A nanobody against a Streptomyces acyl carrier protein

The target is an acyl carrier protein from Streptomyces, or possibly one domain of it: MATTRRETLEDLIHWRRDLPELRAALRRHTGPATVTFTRSHAAAALERTIAGLAIPSQLAAWTQAVHFEEDVDINDNDLDLLTQFLLELSTPELFTPVTLATCQHWLVRLRSTLDG

The starting nanobody, numbered sequentially along its chain, is: QVQLQESGGGLVQAGDSLRLSCAASGRVFKLIMVGWFRQAPGKEREFVAGIILSLGITHYADFVKGRFTISRDNVKNTVYLQMNSLKPEDTAVYYCAASALYSSEWREEDFRYWGQGTQVTVSS

Predicted structure:
């Protein structure tokens, strides 16, 4: 019946629903839960945007939501890389605008370090 | 979940210097900015100085420019407030605050995490 907080956080990092729906669900479901944000989650969001299934402003808003959630963690191996990904894409006013070129650049970075 | 702990407060004479420290622990990788606020007896809490952690960009309230310097040590996850030429008017409880979201206005409501404060007393 009820979507748990963990399930809602999983939907967030997989970008399975619209952001307003996810935010509403997270407000309803409080309690202990932790999910791990991975290179695959970041790459999938970039691919969605490059493919035209989302626009860059939507990617930026999604990235901000992922970064804001205290219960979204990053494992040690990817901590620096994915923290920089979240920071740069969530805060374009401090960095550069989020564009298709930005998405392509980050996708290359994520894939090259993923393969080793 | 981030915890902030201030230290370095105390009793000093007018004209002295003091360095406050704010040590962050927990999921510190989420933090974008750290600010110092202060509250004197009978007054409202006010912004003193702030820093954007990843970029080192600083911001100061007008009343403290030239006397105070904010800095960071990202290895120790610590932010410092160097306070020089202290005046009795600087007597206050100093609070460290941190945010996971960027804000250009440095208002206290923009900060999610707060330390418990450290007392600075400047006697003449």
């Amino acid at each position: 019946m009820a979507t748990t907080r963990r399930e809602t956080l999983e939907d967030l990092i997989h970008w399975r629903r619209d952001l307003p729906e996810l935010r509403a669900a997270l407000r309803r479901h409080t309690g202990p839960a932790t999910v791990t944000f991975t290179r695959s989650h970041a790459a999938a969001a970039l691919e969605r945007t490059i493919a035209g299934l989302a626009i860059p402003s939507q990617l930026a808003a999604w990235t901000q939501a992922v970064h804001f959630e205290e219960d979204v963690d990053i494992n040690d191996n990817d901590l620096d890389l994915l923290t920089q990904f979240l920071l740069e894409l969530s805060t374009p006013e401090l960095f550069t605008p989020v564009t298709l070129a930005t998405c392509q650049h980050w996708l290359v970075r994520l894939r090259s370090t993923l393969d080793g | 979940q981030v915890q902030l702990q201030e230290s370095g407060g105390g009793l000093v004479q007018a004209g002295d210097s003091l360095r406050l420290s704010c040590a962050a622990s927990g999921r510190v990788f989420k933090l974008i900015m750290v600010g110092w606020f202060r509250q004197a007896p009978g007054k409202e809490r006010e912004f003193v100085a702030g820093i954007i952690l990843s970029l080192g960009i600083t911001h100061y309230a007008d009343f403290v420019k030239g006397r105070f310097t904010i800095s960071r040590d990202n290895v120790k996850n610590t932010v410092y407030l160097q306070m020089n030429s202290l005046k009795p008017e600087d007597t206050a409880v100093y609070y460290c605050a941190a945010s996971a979201l960027y804000s250009s206005e440095w208002r206290e409501e923009d900060f999610r995490y707060w330390g418990q404060g450290t007392q600075v007393t400047v006697s003449s």

All structures and outcomes come from comparing computed models, and none is measured.

1. The first design carries F29Y/S54V, and predicted affinity for the target improves. In CDR1, Y29 keeps the old phenylalanine's contact with target L79 and adds a hydrogen bond to target D73. In CDR2, valine settles against target F95, which serine only grazed. Either change could account for the gain, and the pair is carried forward as the parent.

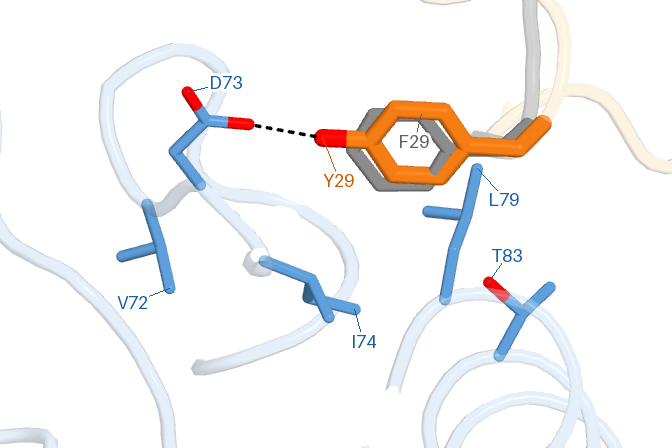
F29Y, with the old side chain in gray, the new one in orange, and target residues including D73 and L79 in blue. In every panel, a dashed line is a polar contact in that particular model; the discussion ignores those that don't recur across predictions.

2. Modelling places Y102W/R112I, both in CDR3, below the parent. Tryptophan meets the same target residues as tyrosine: T91, E93 and L94. Isoleucine still touches target F68, but gives up arginine's hydrogen bond to that residue's backbone and its salt bridge with target E70. The lost polar contacts may matter, though the larger ring could also be responsible.

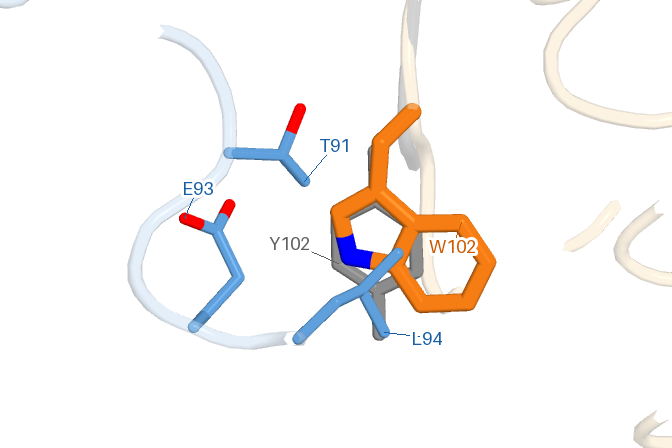
Y102W beside target T91, E93 and L94.

3. The Y29L variant is predicted to bind less avidly than the parent. Leucine rests on target L79 and T83 but cannot hydrogen-bond to D73. Nearby, binder R27 shifts its backbone partner from target E70 to V72, while binder K30 loses its bond to V72. The substitution seems to disturb the loop's polar contacts, and Y29 stays.

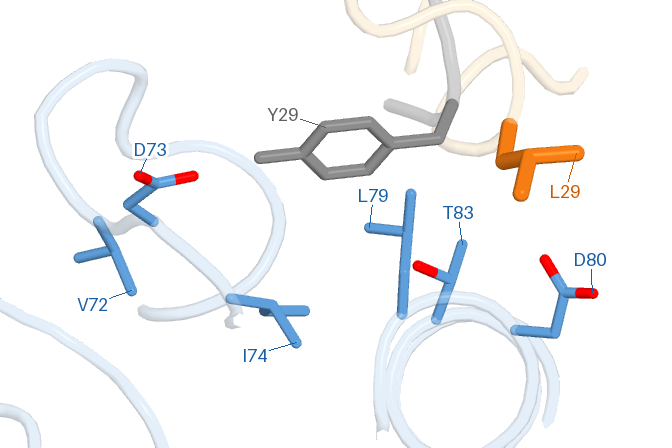
Y29L with target D73, L79 and T83.

4. With A100Y in CDR3, predicted affinity improves. Alanine scarcely reached target H67, whereas tyrosine lies against target F68 and E70, and its backbone hydrogen-bonds to H67. The ring appears to fill unused space, outweighing binder Y113's loss of packing against E70. This design becomes the parent.

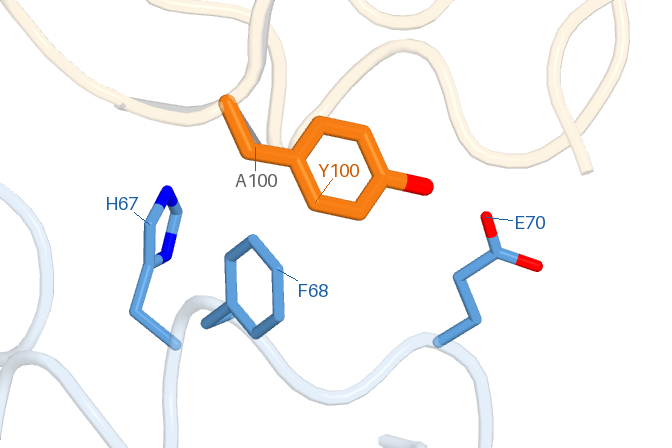
A100Y among target H67, F68 and E70.

5. The computed comparison puts I32L, in CDR1, above the parent. Leucine retains the contact with target L87 and also reaches L94, probably because branching farther from the backbone suits this hydrophobic patch. Elsewhere, binder Q1 gains a backbone hydrogen bond to target E70, and binder R112 loses its salt bridge there. L32 is carried forward.

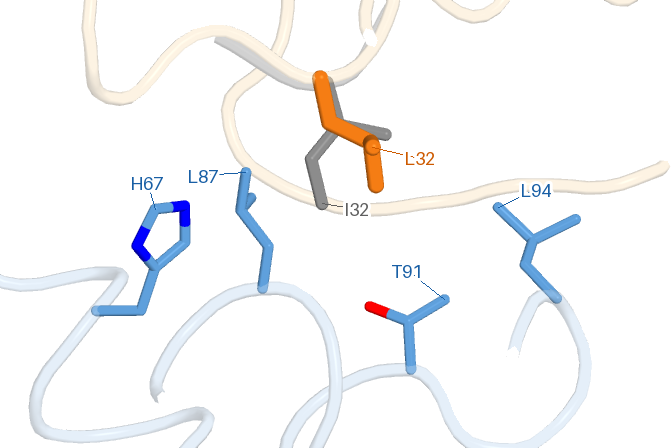
I32L near target L87 and L94.

6. The R27K/L101Q variant is expected to bind about as well as the parent. Lysine reproduces arginine's hydrogen bond to the backbone of target E70 and its salt bridge with D73. Glutamine at CDR3 position 101 keeps target F68 but loses Q64, while binder R112 regains its salt bridge with E70. The pair is tolerated without being adopted.

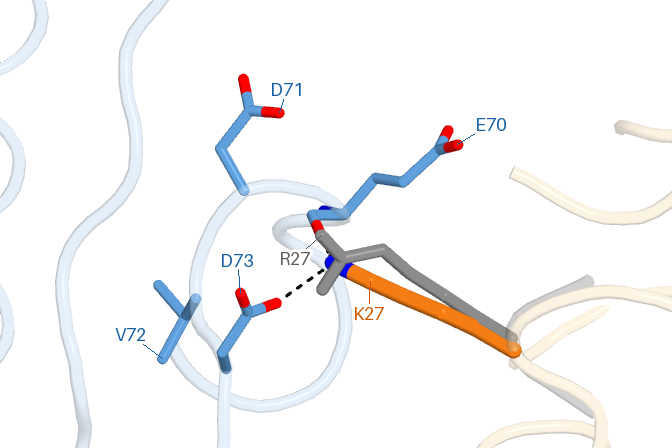
R27K beside target E70, D71, V72 and D73.

7. The next substitutions are L32I/L101I, and predicted affinity worsens. Each isoleucine keeps one of leucine's partners and drops another: I32 holds target L87 without L94, and I101 holds target F68 without Q64. Binder V54 also leaves target F95, although the R112 salt bridge returns. The result agrees with the preference for L32 in design 5, so the cost of I101 is uncertain. Both leucines remain.

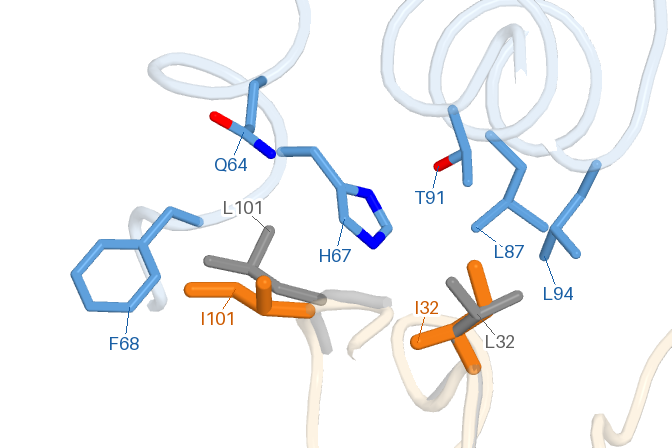
L32I/L101I with target Q64, F68, L87 and L94.

8. Modelling ranks Y29A below the parent. Tyrosine here leans on target L79, without its earlier bond to D73, and a methyl group only brushes L79 and T83. Binder R27 gains a salt bridge with target D71, and binder K30 gains contacts with target V66 and I74, but these apparently cannot make up for the missing ring. The parent stands.

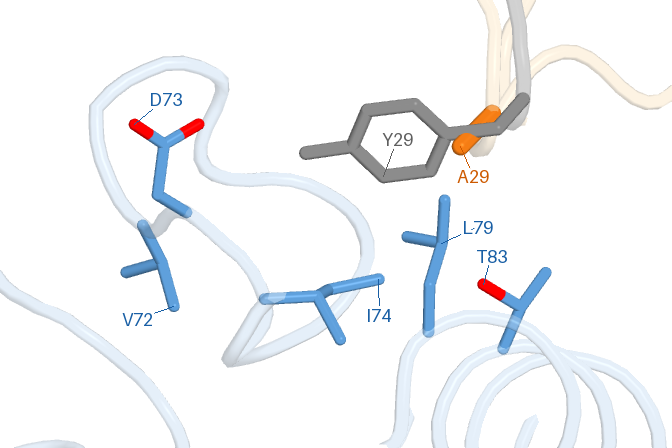
Y29A near target L79 and T83.

9. The Y100S variant is predicted to bind more weakly than the parent. Serine preserves the backbone hydrogen bond to target H67, yet loses the packing against F68 and E70 and the hydrogen bond to E70. Binder R112 and Y113 make more contact with E70 without restoring the loss. Together with design 4, this points to the tyrosine side chain as the source of the benefit, and Y100 is retained.

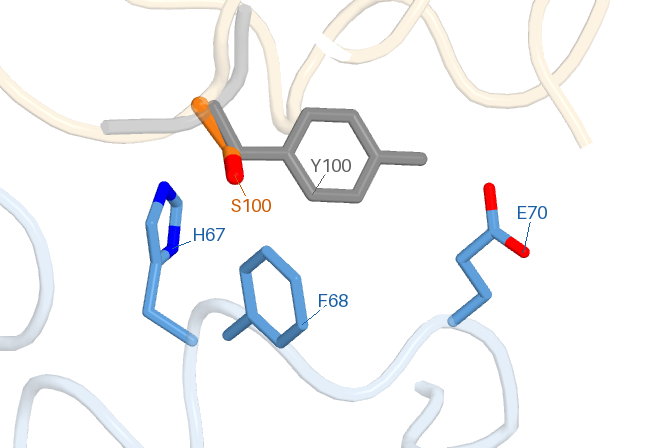
Y100S with target H67, F68 and E70.

10. On introducing Y29V/I52V, predicted affinity falls. V29 still contacts target L79 and adds T83, but the shortened CDR2 residue V52 hardly reaches target L94. Binder L32 also loses L94, and binder V54 loses target F95, while R112 recovers its salt bridge. A loosened hydrophobic cluster is a plausible cause, though the two valines cannot be judged separately. Neither is kept.

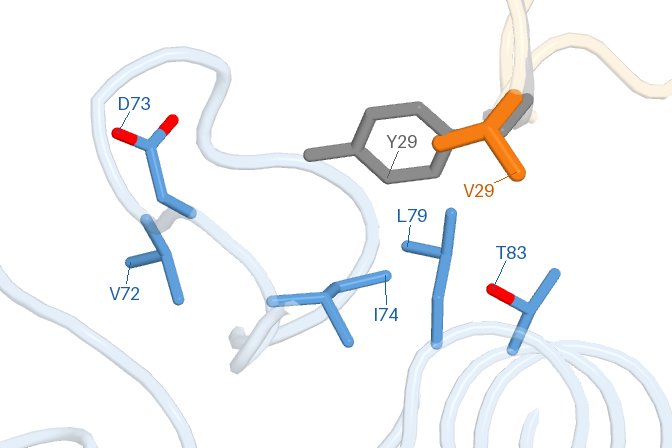
Y29V near target L79 and T83.

11. The model places K30L/Y102W far below the parent. It yields no reliable bound arrangement, so the new contacts are unknown. The parent's K30 lies against target H67 and hydrogen-bonds to the backbones of H67, E69 and V72, which a leucine side chain cannot do. Y102, against target T91, E93 and L94, is replaced too, so either substitution may be responsible. The parent is unchanged.

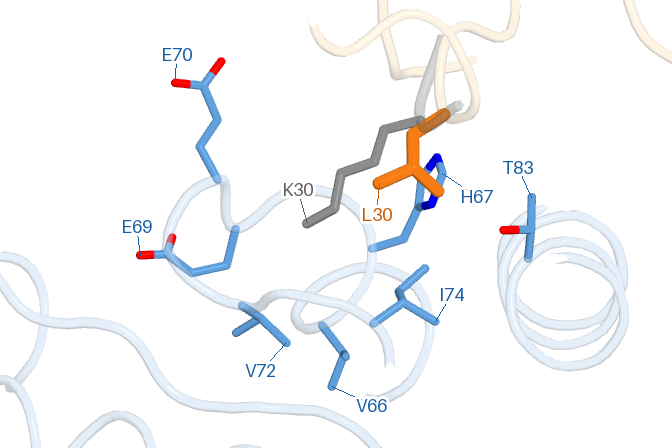
K30L beside target H67, E69 and V72.

12. The M33Q/Y113R variant is expected to bind more avidly than the parent. Neither residue at CDR1 position 33 makes steady contact with the target. In CDR3, arginine replaces tyrosine's hydrogen bond to target E70 with a salt bridge, and binder R112 pairs with E70 as well. Binder Q1 moves its hydrogen bond from E70 to target D71. Added positive charge by this acidic loop is the likelier explanation, but Q33 could act indirectly. Both enter the parent.

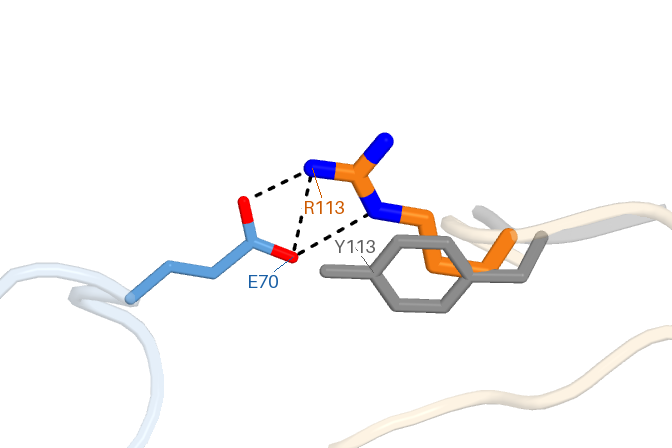
Y113R beside target E70.

13. With Y29L/L55F, predicted affinity rises. L29 leaves target L79 and only skims D80, T83 and L87, while binder R27 and Q1 lose some contacts with the acidic loop and R27 bonds to the backbone of target V72. In CDR2, F55 covers target L94 and F95, as leucine did. Since Y29L alone was unfavorable in design 3, a better fit of the aromatic ring at 55 is a reasonable inference, although the parent has changed since then. The pair is carried forward.

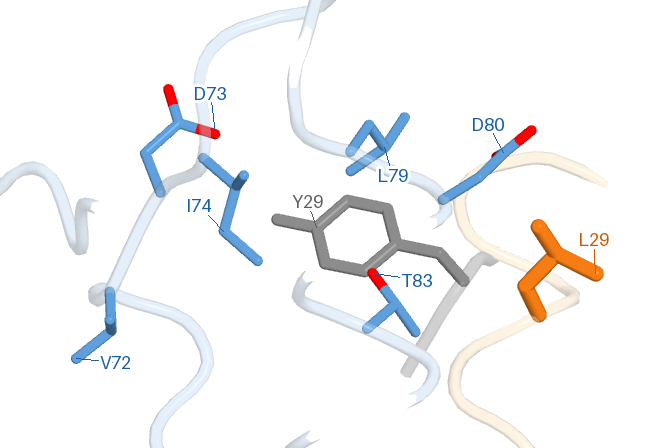
Y29L with target L79, D80 and T83.

14. The computed ranking puts F55L/Y102N far below the parent, with no dependable model of the complex. Two rings go at once: F55 from target L94 and F95, and Y102 from target T91, E93 and L94. Smaller side chains, one of them polar, would be expected to cover this surface poorly. Both rings are kept.

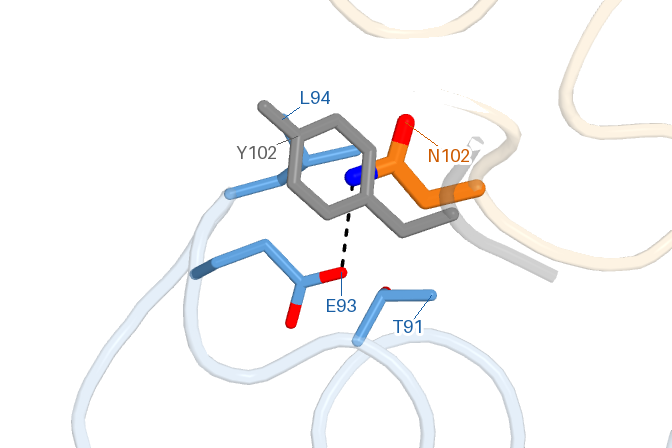
Y102N near target T91, E93 and L94.

15. The Y102W variant is predicted to bind far less avidly than the parent. No binding mode is modelled with confidence, so contacts cannot explain the drop. Tryptophan may be too bulky for tyrosine's place against target T91, E93 and L94, although it did reach them in the earlier setting of design 2. Its poor showing alone also cautions against blaming design 11 on K30L. Y102 stays.

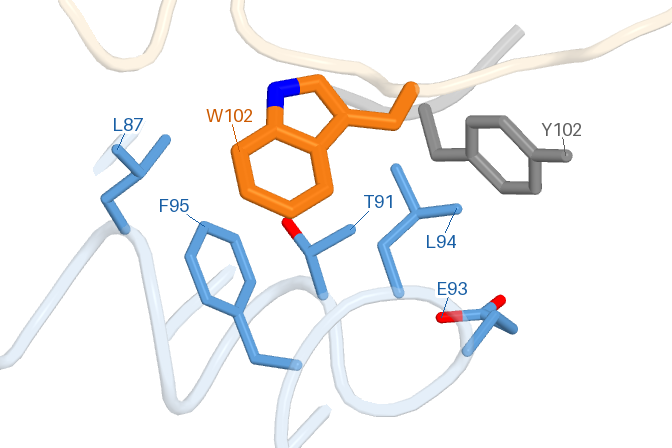
Y102W, laid onto the parent's pose, with target T91, E93, L94 and F95.

16. For R27W/F55Y, predicted affinity drops sharply, and the binder's placement becomes uncertain. Tryptophan removes a positive charge beside the acidic loop, where R27 bonded to the backbone of target V72. Tyrosine adds a hydroxyl to the ring that rested on nonpolar target L94 and F95. Either could be costly, and neither is adopted.

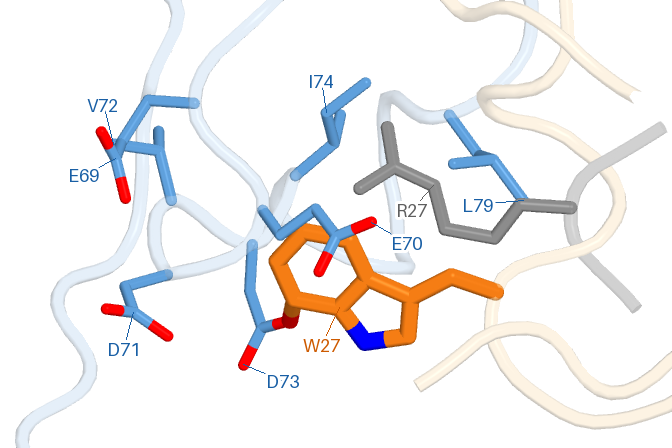
R27W near target E70, D71, V72 and D73.

17. Modelling sets F55N below the parent. The small, polar asparagine loses target F95 and makes only glancing contact with L94. Binder V54 picks up L94, but binder I52 lets go of it and binder Y102 loses target T91. F55 thus appears to support neighboring contacts as well as its own, and it remains.

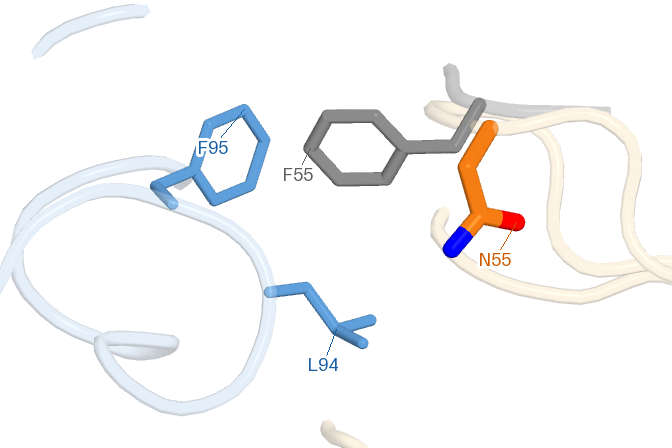
F55N beside target L94 and F95.

18. The Y100H/R113Y variant is expected to bind far more weakly than the parent, and no trustworthy complex emerges. Both substitutions alter partners of target E70: histidine replaces the larger ring that hydrogen-bonded to it and lay against target F68, while tyrosine removes a salt bridge. Weakening both together may explain the size of the loss. The parent stands.

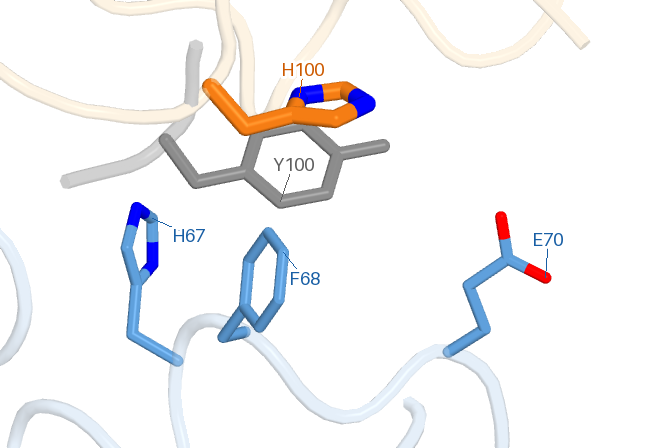
Y100H with target H67, F68 and E70.

19. With L32Y/R112L, predicted affinity falls steeply, again without a reliable bound model. Tyrosine may crowd the space where L32 meets target L87, T91 and L94, and leucine cannot make R112's salt bridge with target E70. Their separate effects are unknown, and both are discarded.

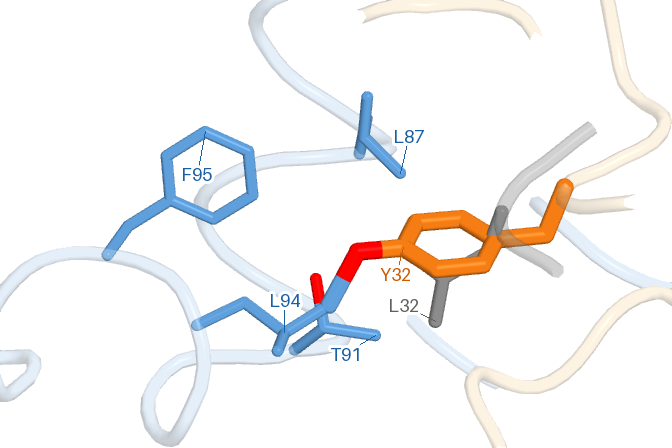
L32Y among target L87, T91, L94 and F95.

The best overall is design 13, which carries F29L/I32L/M33Q/S54V/L55F/A100Y/Y113R. Its interface is modelled with confidence, and it is predicted to bind far better than the starting nanobody.

Its sequence is: QVQLQESGGGLVQAGDSLRLSCAASGRVLKLLQVGWFRQAPGKEREFVAGIILVFGITHYADFVKGRFTISRDNVKNTVYLQMNSLKPEDTAVYYCAASYLYSSEWREEDFRRWGQGTQVTVSS

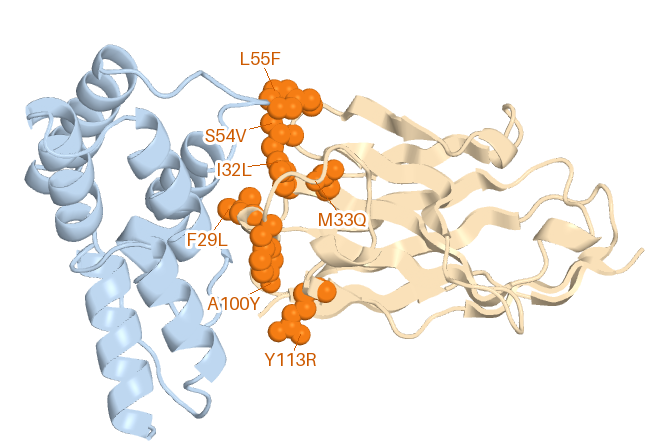
The final complex, with the target pale blue, the binder pale orange, and side chains that differ from the start as orange spheres.

The predictions favor a binder that serves two neighboring surfaces. On the target's largely hydrophobic patch of L87, T91, L94 and F95, they favor closely fitted side chains: leucine at binder position 32, phenylalanine at 55 and tyrosine at 102, supported by I52 and V54. Isoleucine at 32, asparagine at 55 and tryptophan at 102 are best avoided.

Around target H67, F68 and the acidic E70 loop, the predictions favor tyrosine at binder position 100 over small residues, with L101 alongside. They also favor arginines at 112 and 113 to pair with E70, and basic residues at 27 and 30 to hydrogen-bond to the target's backbone. Every design that removes one of these charges is predicted to bind less well, though each carries a second substitution. At binder position 29, tyrosine is preferred to leucine or alanine in single comparisons, so the final L29 should not be taken as an improvement in itself.